# Shaping a nanobody against an archaeal protein

The target is the pyridoxamine 5'-phosphate oxidase N-terminal domain-containing protein from Candidatus Bathyarchaeota archaeon.

Target sequence: MSFCVCTKMVKLDDKIREAFSSQRTIPMATVNKEGIPNVIYVGMWWWEDEETLCVINNYLRKTLKNIHDNGWASFVCWGKNGSFQIKCKAEDITEGPVYEKGHKIATDREKPFPGRSVIACKVVELYQGSGGEGAGDRIL

Starting nanobody: EVQLVESGGGLVQAGGSLRLSCVASGIDISLFTMAWYRQPPGNERDWVATIQIGGTLYADSVKGRFTVSRDNAKNTLYLQMNSLEPEDTATYYCWDQFNQIWGQGTLVTVSS

Structure prediction before any mutation:
Amino acid sequence: MSFCVCTKMVKLDDKIREAFSSQRTIPMATVNKEGIPNVIYVGMWWWEDEETLCVINNYLRKTLKNIHDNGWASFVCWGKNGSFQIKCKAEDITEGPVYEKGHKIATDREKPFPGRSVIACKVVELYQGSGGEGAGDRIL
Amino acid sequence: EVQLVESGGGLVQAGGSLRLSCVASGIDISLFTMAWYRQPPGNERDWVATIQIGGTLYADSVKGRFTVSRDNAKNTLYLQMNSLEPEDTATYYCWDQFNQIWGQGTLVTVSS
């Protein structure tokens, strides 16, 4: 486990987490060493707990490289229960219970996906996503 | 064509329990996020519970009392409702997040 001792995890209530799950897909942003952003849509993901968003890595390439380089990821949502942004420290999980769960989800299908790993994204910051003067304000 | 058919609604006394069912056709519910919403009489439709491919979420007002689950073999979504209160009176709707499809609803009435 590579948690930074200085990093404070935040816990999100179900309503905030639901705002992300109400969308068909969610955008996932990462950044390389030079500060160049990469954004993709992810469709195979879930909230593992109050602070962890899990993404199945079927075919990630640039996103995966960025996660390996620095671990930063960001997500946004535009749900019925609000618009939010989170910033996360992510880890590429290739073994153990979280991996096995994600791998099973990916492969237990009529047309299976590879399920190469699970990206476990621990929430460290929560921001207000939309709405006038408060847009972008840090909530947690 | 995707169809969602809810059942299991009815009249129940406060403190009682009820299980709602949502039978899906035209999709494999194990692959998608599914949810329950409810519409109290004269009010807007409110979110109740969500089941993702890997987890579940609940509105504060039902947490600890309601449980969402699914039986993939029967392609059926369930809502187990315990410790029912008169405020739970509503028409309950099953929702397919990916296709944005609603069921017809099933009425739950909780009497005091």

All structures and binding outcomes here are computed predictions, and none has been checked by experiment.

## CDR2 and its surroundings

The first candidate puts threonine in place of Ile53 and phenylalanine in place of Leu57 in the nanobody (numbered sequentially). Ile53 rests against the target's Met44, Trp45, Trp46 and Ile105, and Leu57 against its Asp14, Arg17, Glu18 and Trp47. Predicted binding is greatly reduced. The binder shifts, and although Phe57 keeps the same neighbours, Thr53 trades its hydrophobic partners for a hydrogen bond to target Lys101. Lost nonpolar packing may matter, but either swap could be responsible. The starting design remains the template, the best design so far on which each candidate is built.

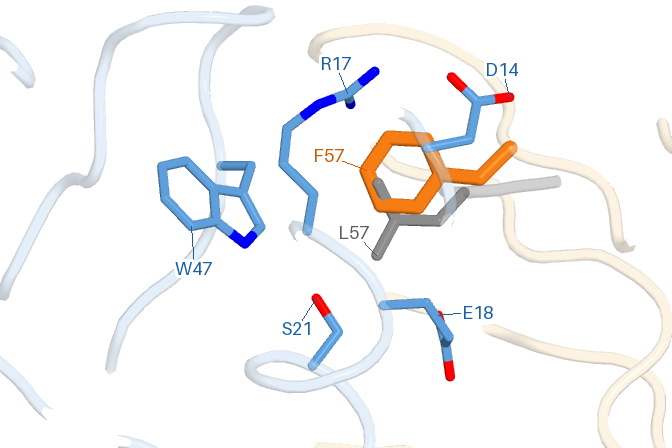
Phenylalanine (orange) in place of Leu57 (gray), with target Asp14, Arg17, Glu18, Ser21 and Trp47 in blue. Each close-up shows one of several predicted models, with close polar atoms joined by dashes; the text follows the consensus of the predictions, so the two can differ.

Next come phenylalanine in place of Gly54 and threonine in place of Gln100. The Gly54 backbone hydrogen-bonds to target Lys101, while Gln100 in CDR3 only grazes target Ser22 and Arg24. The pair is predicted to be very damaging. No reliable binding arrangement emerges, so crowding by the new ring is only a guess.

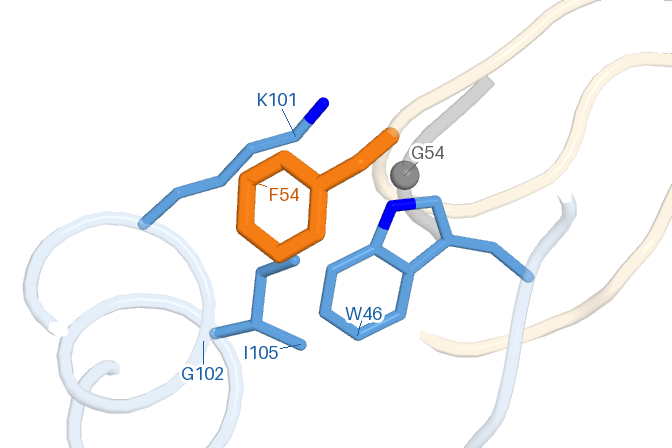
Phenylalanine in place of Gly54, overlaid on the template's pose near target Trp46, Lys101 and Ile105.

Another candidate combines valine in place of Gly54 with glycine in place of Phe98. Gly54 bonds to target Lys101, and Phe98 holds target Arg24 through packing and a backbone hydrogen bond. The result is a large predicted loss. Val54 reaches target Trp46, Lys101 and Ile105 but lacks the hydrogen bond, and Gly98 scarcely meets Arg24. The added packing apparently cannot make up for what the two positions surrender.

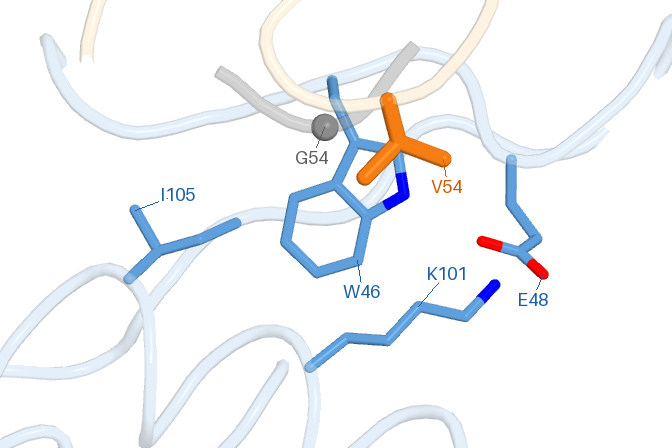
Valine in place of Gly54, with target Trp46, Glu48, Lys101 and Ile105.

Leucine in place of Gly55 alters a residue that lightly brushes target Trp46 and Trp47. The modelled interaction gets much weaker. The binder cannot be placed with confidence, perhaps because this turn needs glycine's small size or backbone freedom.

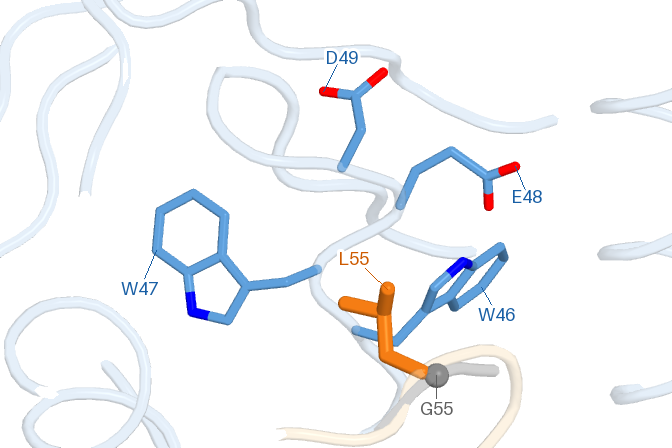
Leucine in place of Gly55, overlaid on the template's pose near target Trp46, Trp47, Glu48 and Asp49.

Histidine in place of Leu57 changes the side chain lying against target Asp14, Arg17, Glu18 and Trp47. Predicted binding is reduced. His57 loses the tryptophan, and the binder moves so that its Asp28 approaches the like-charged target Asp108. A flat, polar ring probably fits the carbon stems of the surrounding side chains less well than leucine does.

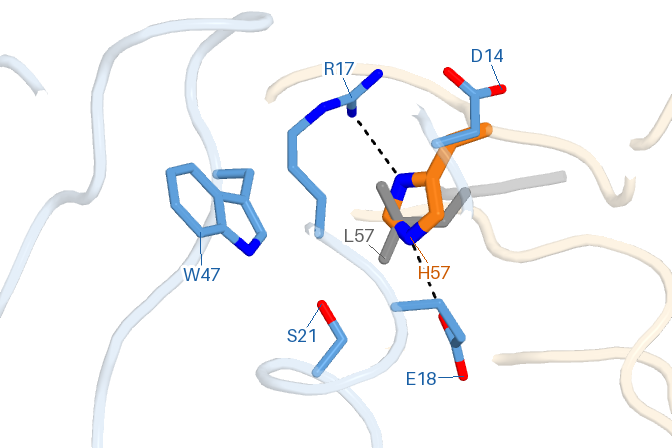
Histidine in place of Leu57, with target Asp14, Arg17, Glu18 and Trp47.

One position along, a candidate has arginine in place of Tyr58, whose backbone hydrogen-bonds to target Asp14. This swap is predicted to be advantageous. The backbone bond persists while contacts change elsewhere. Binder Glu44 gains a salt bridge to target Lys80, and binder Leu31 moves from target Arg109 to Lys104 and Asp108. Binder Gln52 and Ile53 stop packing against target Ser21 and Met44, respectively. A positive charge may suit the acidic area around Asp14, although no direct salt bridge appears there. Arg58 joins the template.

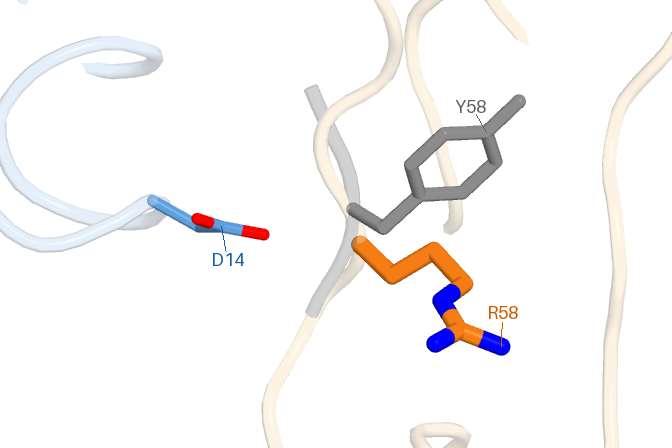
Arginine in place of Tyr58, beside target Asp14.

## Across the three loops

In CDR3, serine in place of Trp95 accompanies aspartate in place of Phe98. Trp95 leans on target Ser22, and Phe98 now touches target Arg24, Met44 and Arg109. The modelled interaction gets weaker. The binder repositions, Ser95 has no lasting contact, and Asp98 forms a salt bridge to Arg24 while the bridge to target Lys80 disappears. The new charge pair seems a poor exchange for two aromatic side chains, though the swaps cannot be judged separately.

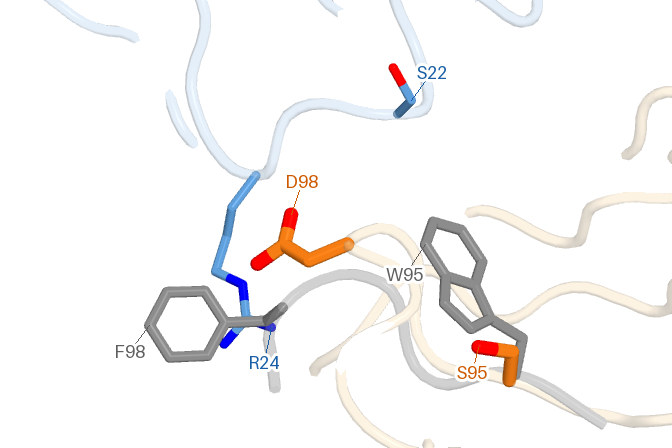
Aspartate in place of Phe98 and serine in place of Trp95 near target Ser22 and Arg24, with the old binder overlaid on the new pose.

Back in CDR2, a candidate carries asparagine in place of Ile53 and glutamine in place of Leu57. In this template, Ile53 contacts target Trp46, Lys101 and Ile105, and Leu57 contacts target Asp14, Arg17 and Glu18. A large predicted loss follows. There is no dependable complex to inspect, but both swaps bring polar amides, which are costly to remove from water, into sites of nonpolar packing.

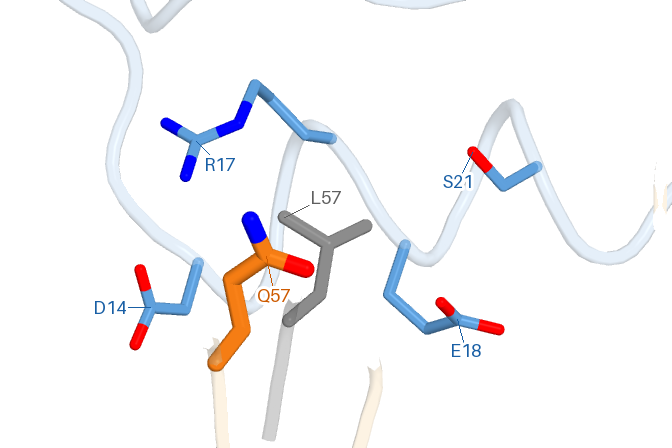
Glutamine in place of Leu57, with target Asp14, Arg17, Glu18 and Ser21.

Alanine in place of Leu57 shortens the side chain that meets Asp14, Arg17 and Glu18 on the target helix. The swap is predicted to be highly damaging. No trustworthy placement is found. Since alanine is also nonpolar, the result suggests that leucine's size and reach matter here.

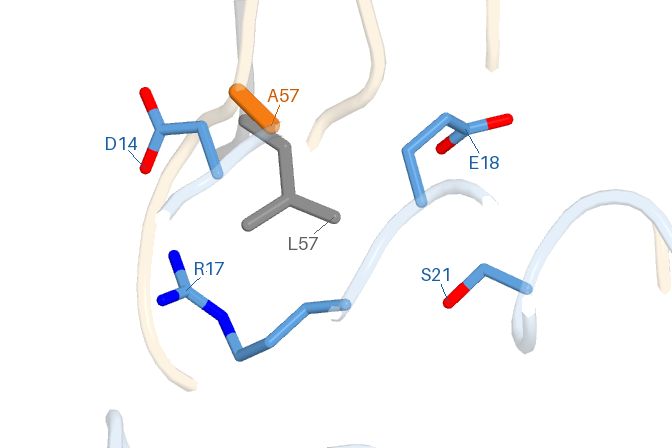
Alanine in place of Leu57, with target Asp14, Arg17, Glu18 and Ser21.

The next candidate pairs isoleucine in place of Phe32, in CDR1, with alanine in place of Ile53. Phe32 lies against target Arg109, and Ile53 against target Trp46, Lys101 and Ile105. Predicted binding is improved. Ile32 makes only faint contact, while Ala53 keeps Trp46 and hydrogen-bonds to Lys101 through its backbone. Binder Phe98 gains target Phe113, and binder Leu31 leaves target Asp108. Smaller nonpolar side chains may let the loops settle more comfortably, but neither swap can take sole credit. Both enter the template alongside Arg58.

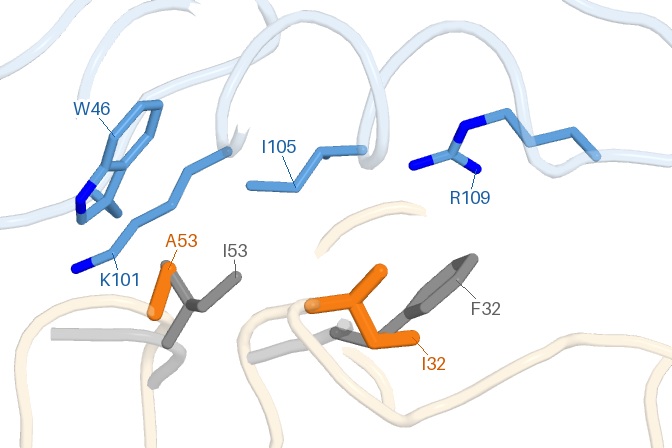
Alanine in place of Ile53 and isoleucine in place of Phe32, with target Trp46, Lys101, Ile105 and Arg109.

## The target's Asp14 helix and Arg24 loop

Proline in place of Leu57 again changes the partner of target Asp14, Arg17 and Glu18. The modelled interaction becomes far weaker. Pro57 sits against target Glu18 and Ser21 in a shifted complex, and the nanobody framework loses its bonds to target Lys80 and its packing against Asp14. Proline's short, rigid ring probably cannot cover leucine's patch and may also distort the backbone.

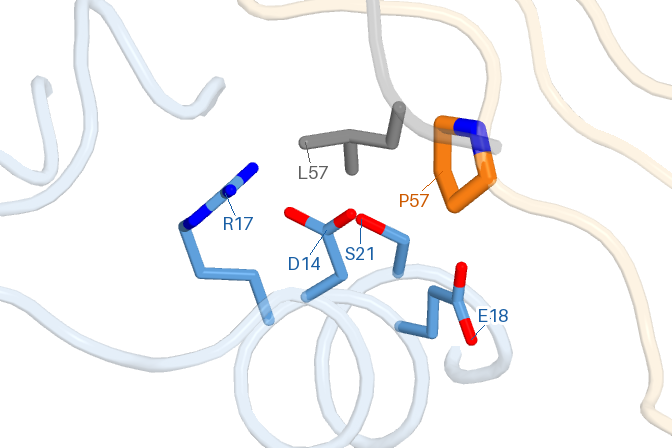
Proline in place of Leu57, with target Asp14, Arg17, Glu18 and Ser21.

Tyrosine in place of Phe98 adds a hydroxyl to a residue touching target Arg24, Met44, Arg109 and Phe113. The swap is predicted to be tolerated, with binding about unchanged, and the template keeps phenylalanine. Tyr98 retains only Met44, so the contacts do not explain the even result. Keeping an aromatic ring may be enough.

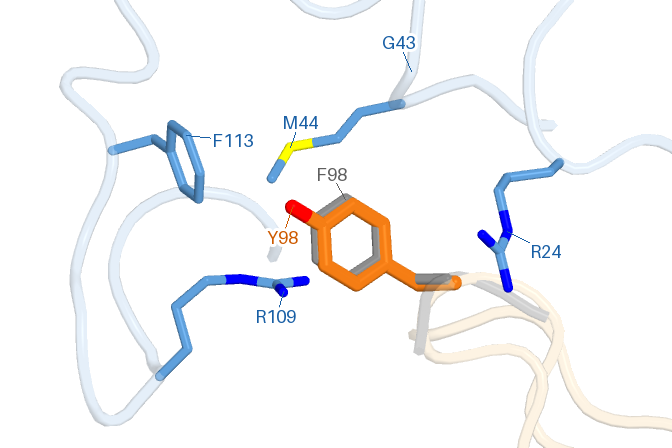
Tyrosine in place of Phe98, with target Arg24, Met44, Arg109 and Phe113.

Methionine in place of Leu31 comes together with leucine in place of Gln97. Leu31 touches target Lys104 and Ile105, while Gln97 hydrogen-bonds to the backbone of target Gln23 and Arg24. Predicted binding is sharply reduced. Met31 keeps the same partners, but Leu97 merely rests on target Ser22. Binder Trp95 loses that serine and binder Phe98 loses target Phe113, although binder Thr50 gains a hydrogen bond to target Glu18. Leucine's side chain cannot bond to a backbone, which makes it the likelier cause, though it is not tested alone.

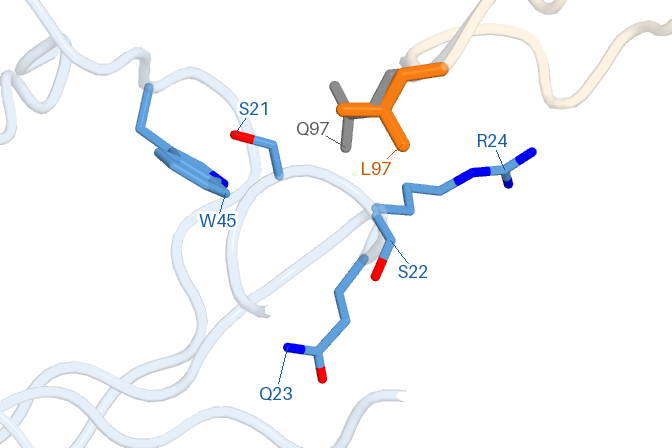
Leucine in place of Gln97, with target Ser22, Gln23 and Arg24.

## Around the target's Trp46

Glutamate in place of Ala53 changes a residue that contacts target Trp46 and bonds through its backbone to target Lys101. This brings a large predicted loss. The complex is too uncertain to read. Despite the nearby lysine, a long, charged side chain is probably ill suited to the surface formed by target Trp46 and Ile105.

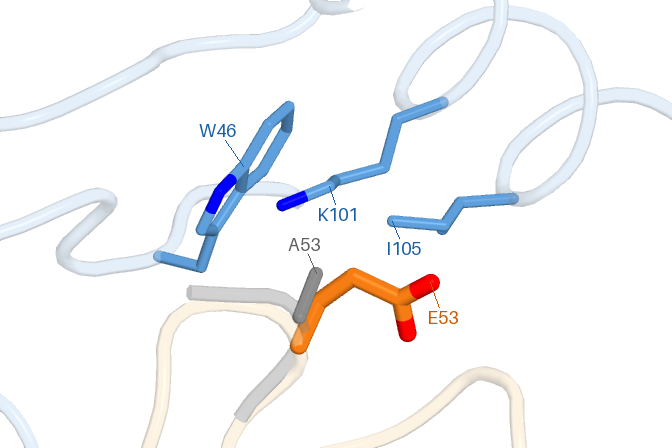
Glutamate in place of Ala53, with target Trp46, Lys101 and Ile105.

Another candidate has lysine in place of Ser30 and asparagine in place of Gly54. Ser30 just reaches target Lys104, and Gly54 now skims target Trp46, Trp47, Glu48 and Lys101. Together the swaps are predicted to be severely damaging. With no credible arrangement to examine, repulsion between the lysines and strain in the CDR2 turn both remain possible.

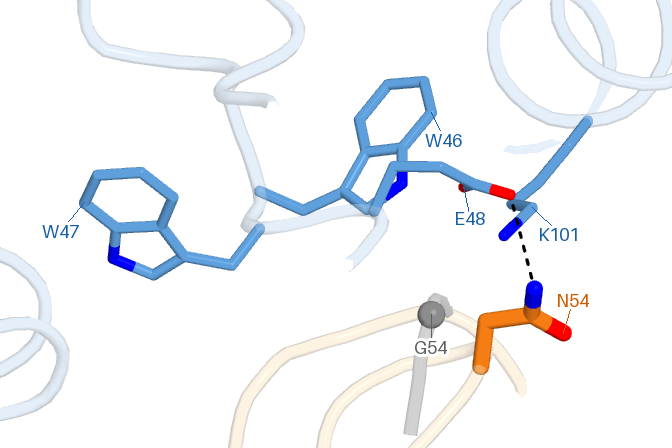
Asparagine in place of Gly54, with target Trp46, Trp47, Glu48 and Lys101.

Methionine in place of Gln52 is combined with leucine in place of Phe98. Gln52 lies against target Trp46 and Trp47 and hydrogen-bonds to target Ser21 and the Trp47 backbone. Phe98 engages target Arg24, Met44, Arg109 and Phe113. The modelled interaction gets much weaker. Met52 keeps the tryptophan packing without the hydrogen bonds, and Leu98 retains only Arg109. Losing the amide, the ring or both could account for the result.

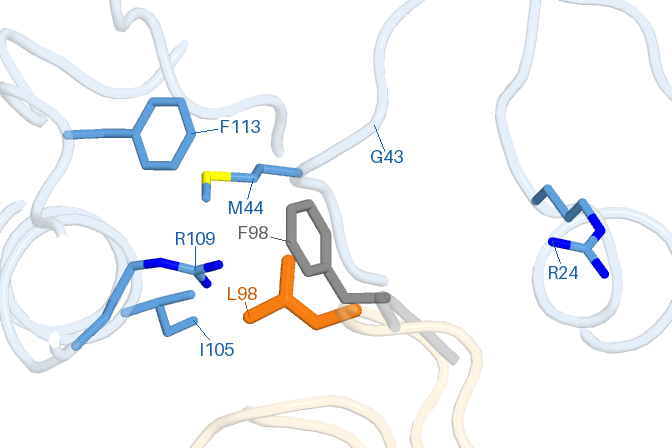
Leucine in place of Phe98, with target Arg24, Met44, Arg109 and Phe113.

## The whole interface

The best design has isoleucine in place of Phe32, alanine in place of Ile53 and arginine in place of Tyr58. It shows a large predicted gain over the start, and its interface is modelled with confidence.

Final nanobody: EVQLVESGGGLVQAGGSLRLSCVASGIDISLITMAWYRQPPGNERDWVATIQAGGTLRADSVKGRFTVSRDNAKNTLYLQMNSLEPEDTATYYCWDQFNQIWGQGTLVTVSS

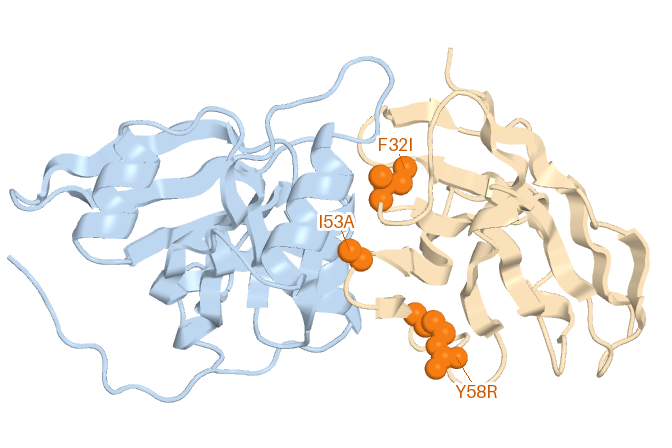
The final complex, with the target pale blue, the binder pale orange and the side chains that differ from the start as orange spheres.

Against the target helix bearing Asp14, Arg17 and Glu18, the predictions favor leucine at binder position 57, where histidine, alanine and proline each reduce predicted binding on their own. Next door, they prefer arginine to tyrosine at 58. Near target Trp46, they favor a compact CDR2 turn, with nonpolar alanine at 53 (tested together with Ile32) and glycines at 54 and 55. The evidence for Gly54 comes only from paired swaps.

The favored designs also keep glutamines at binder positions 52 and 97 to hydrogen-bond with the target backbone, Trp95 against target Ser22, and phenylalanine or tyrosine at 98, although support here also rests mostly on paired swaps. In the final model, binder Leu31 covers target Lys104 and Ile105, while the framework engages target Asp14, Glu18 and Lys80. The predictions argue against polar or charged side chains at 53, added bulk at the glycines, and nonpolar replacements for the glutamines that hold the target's backbone.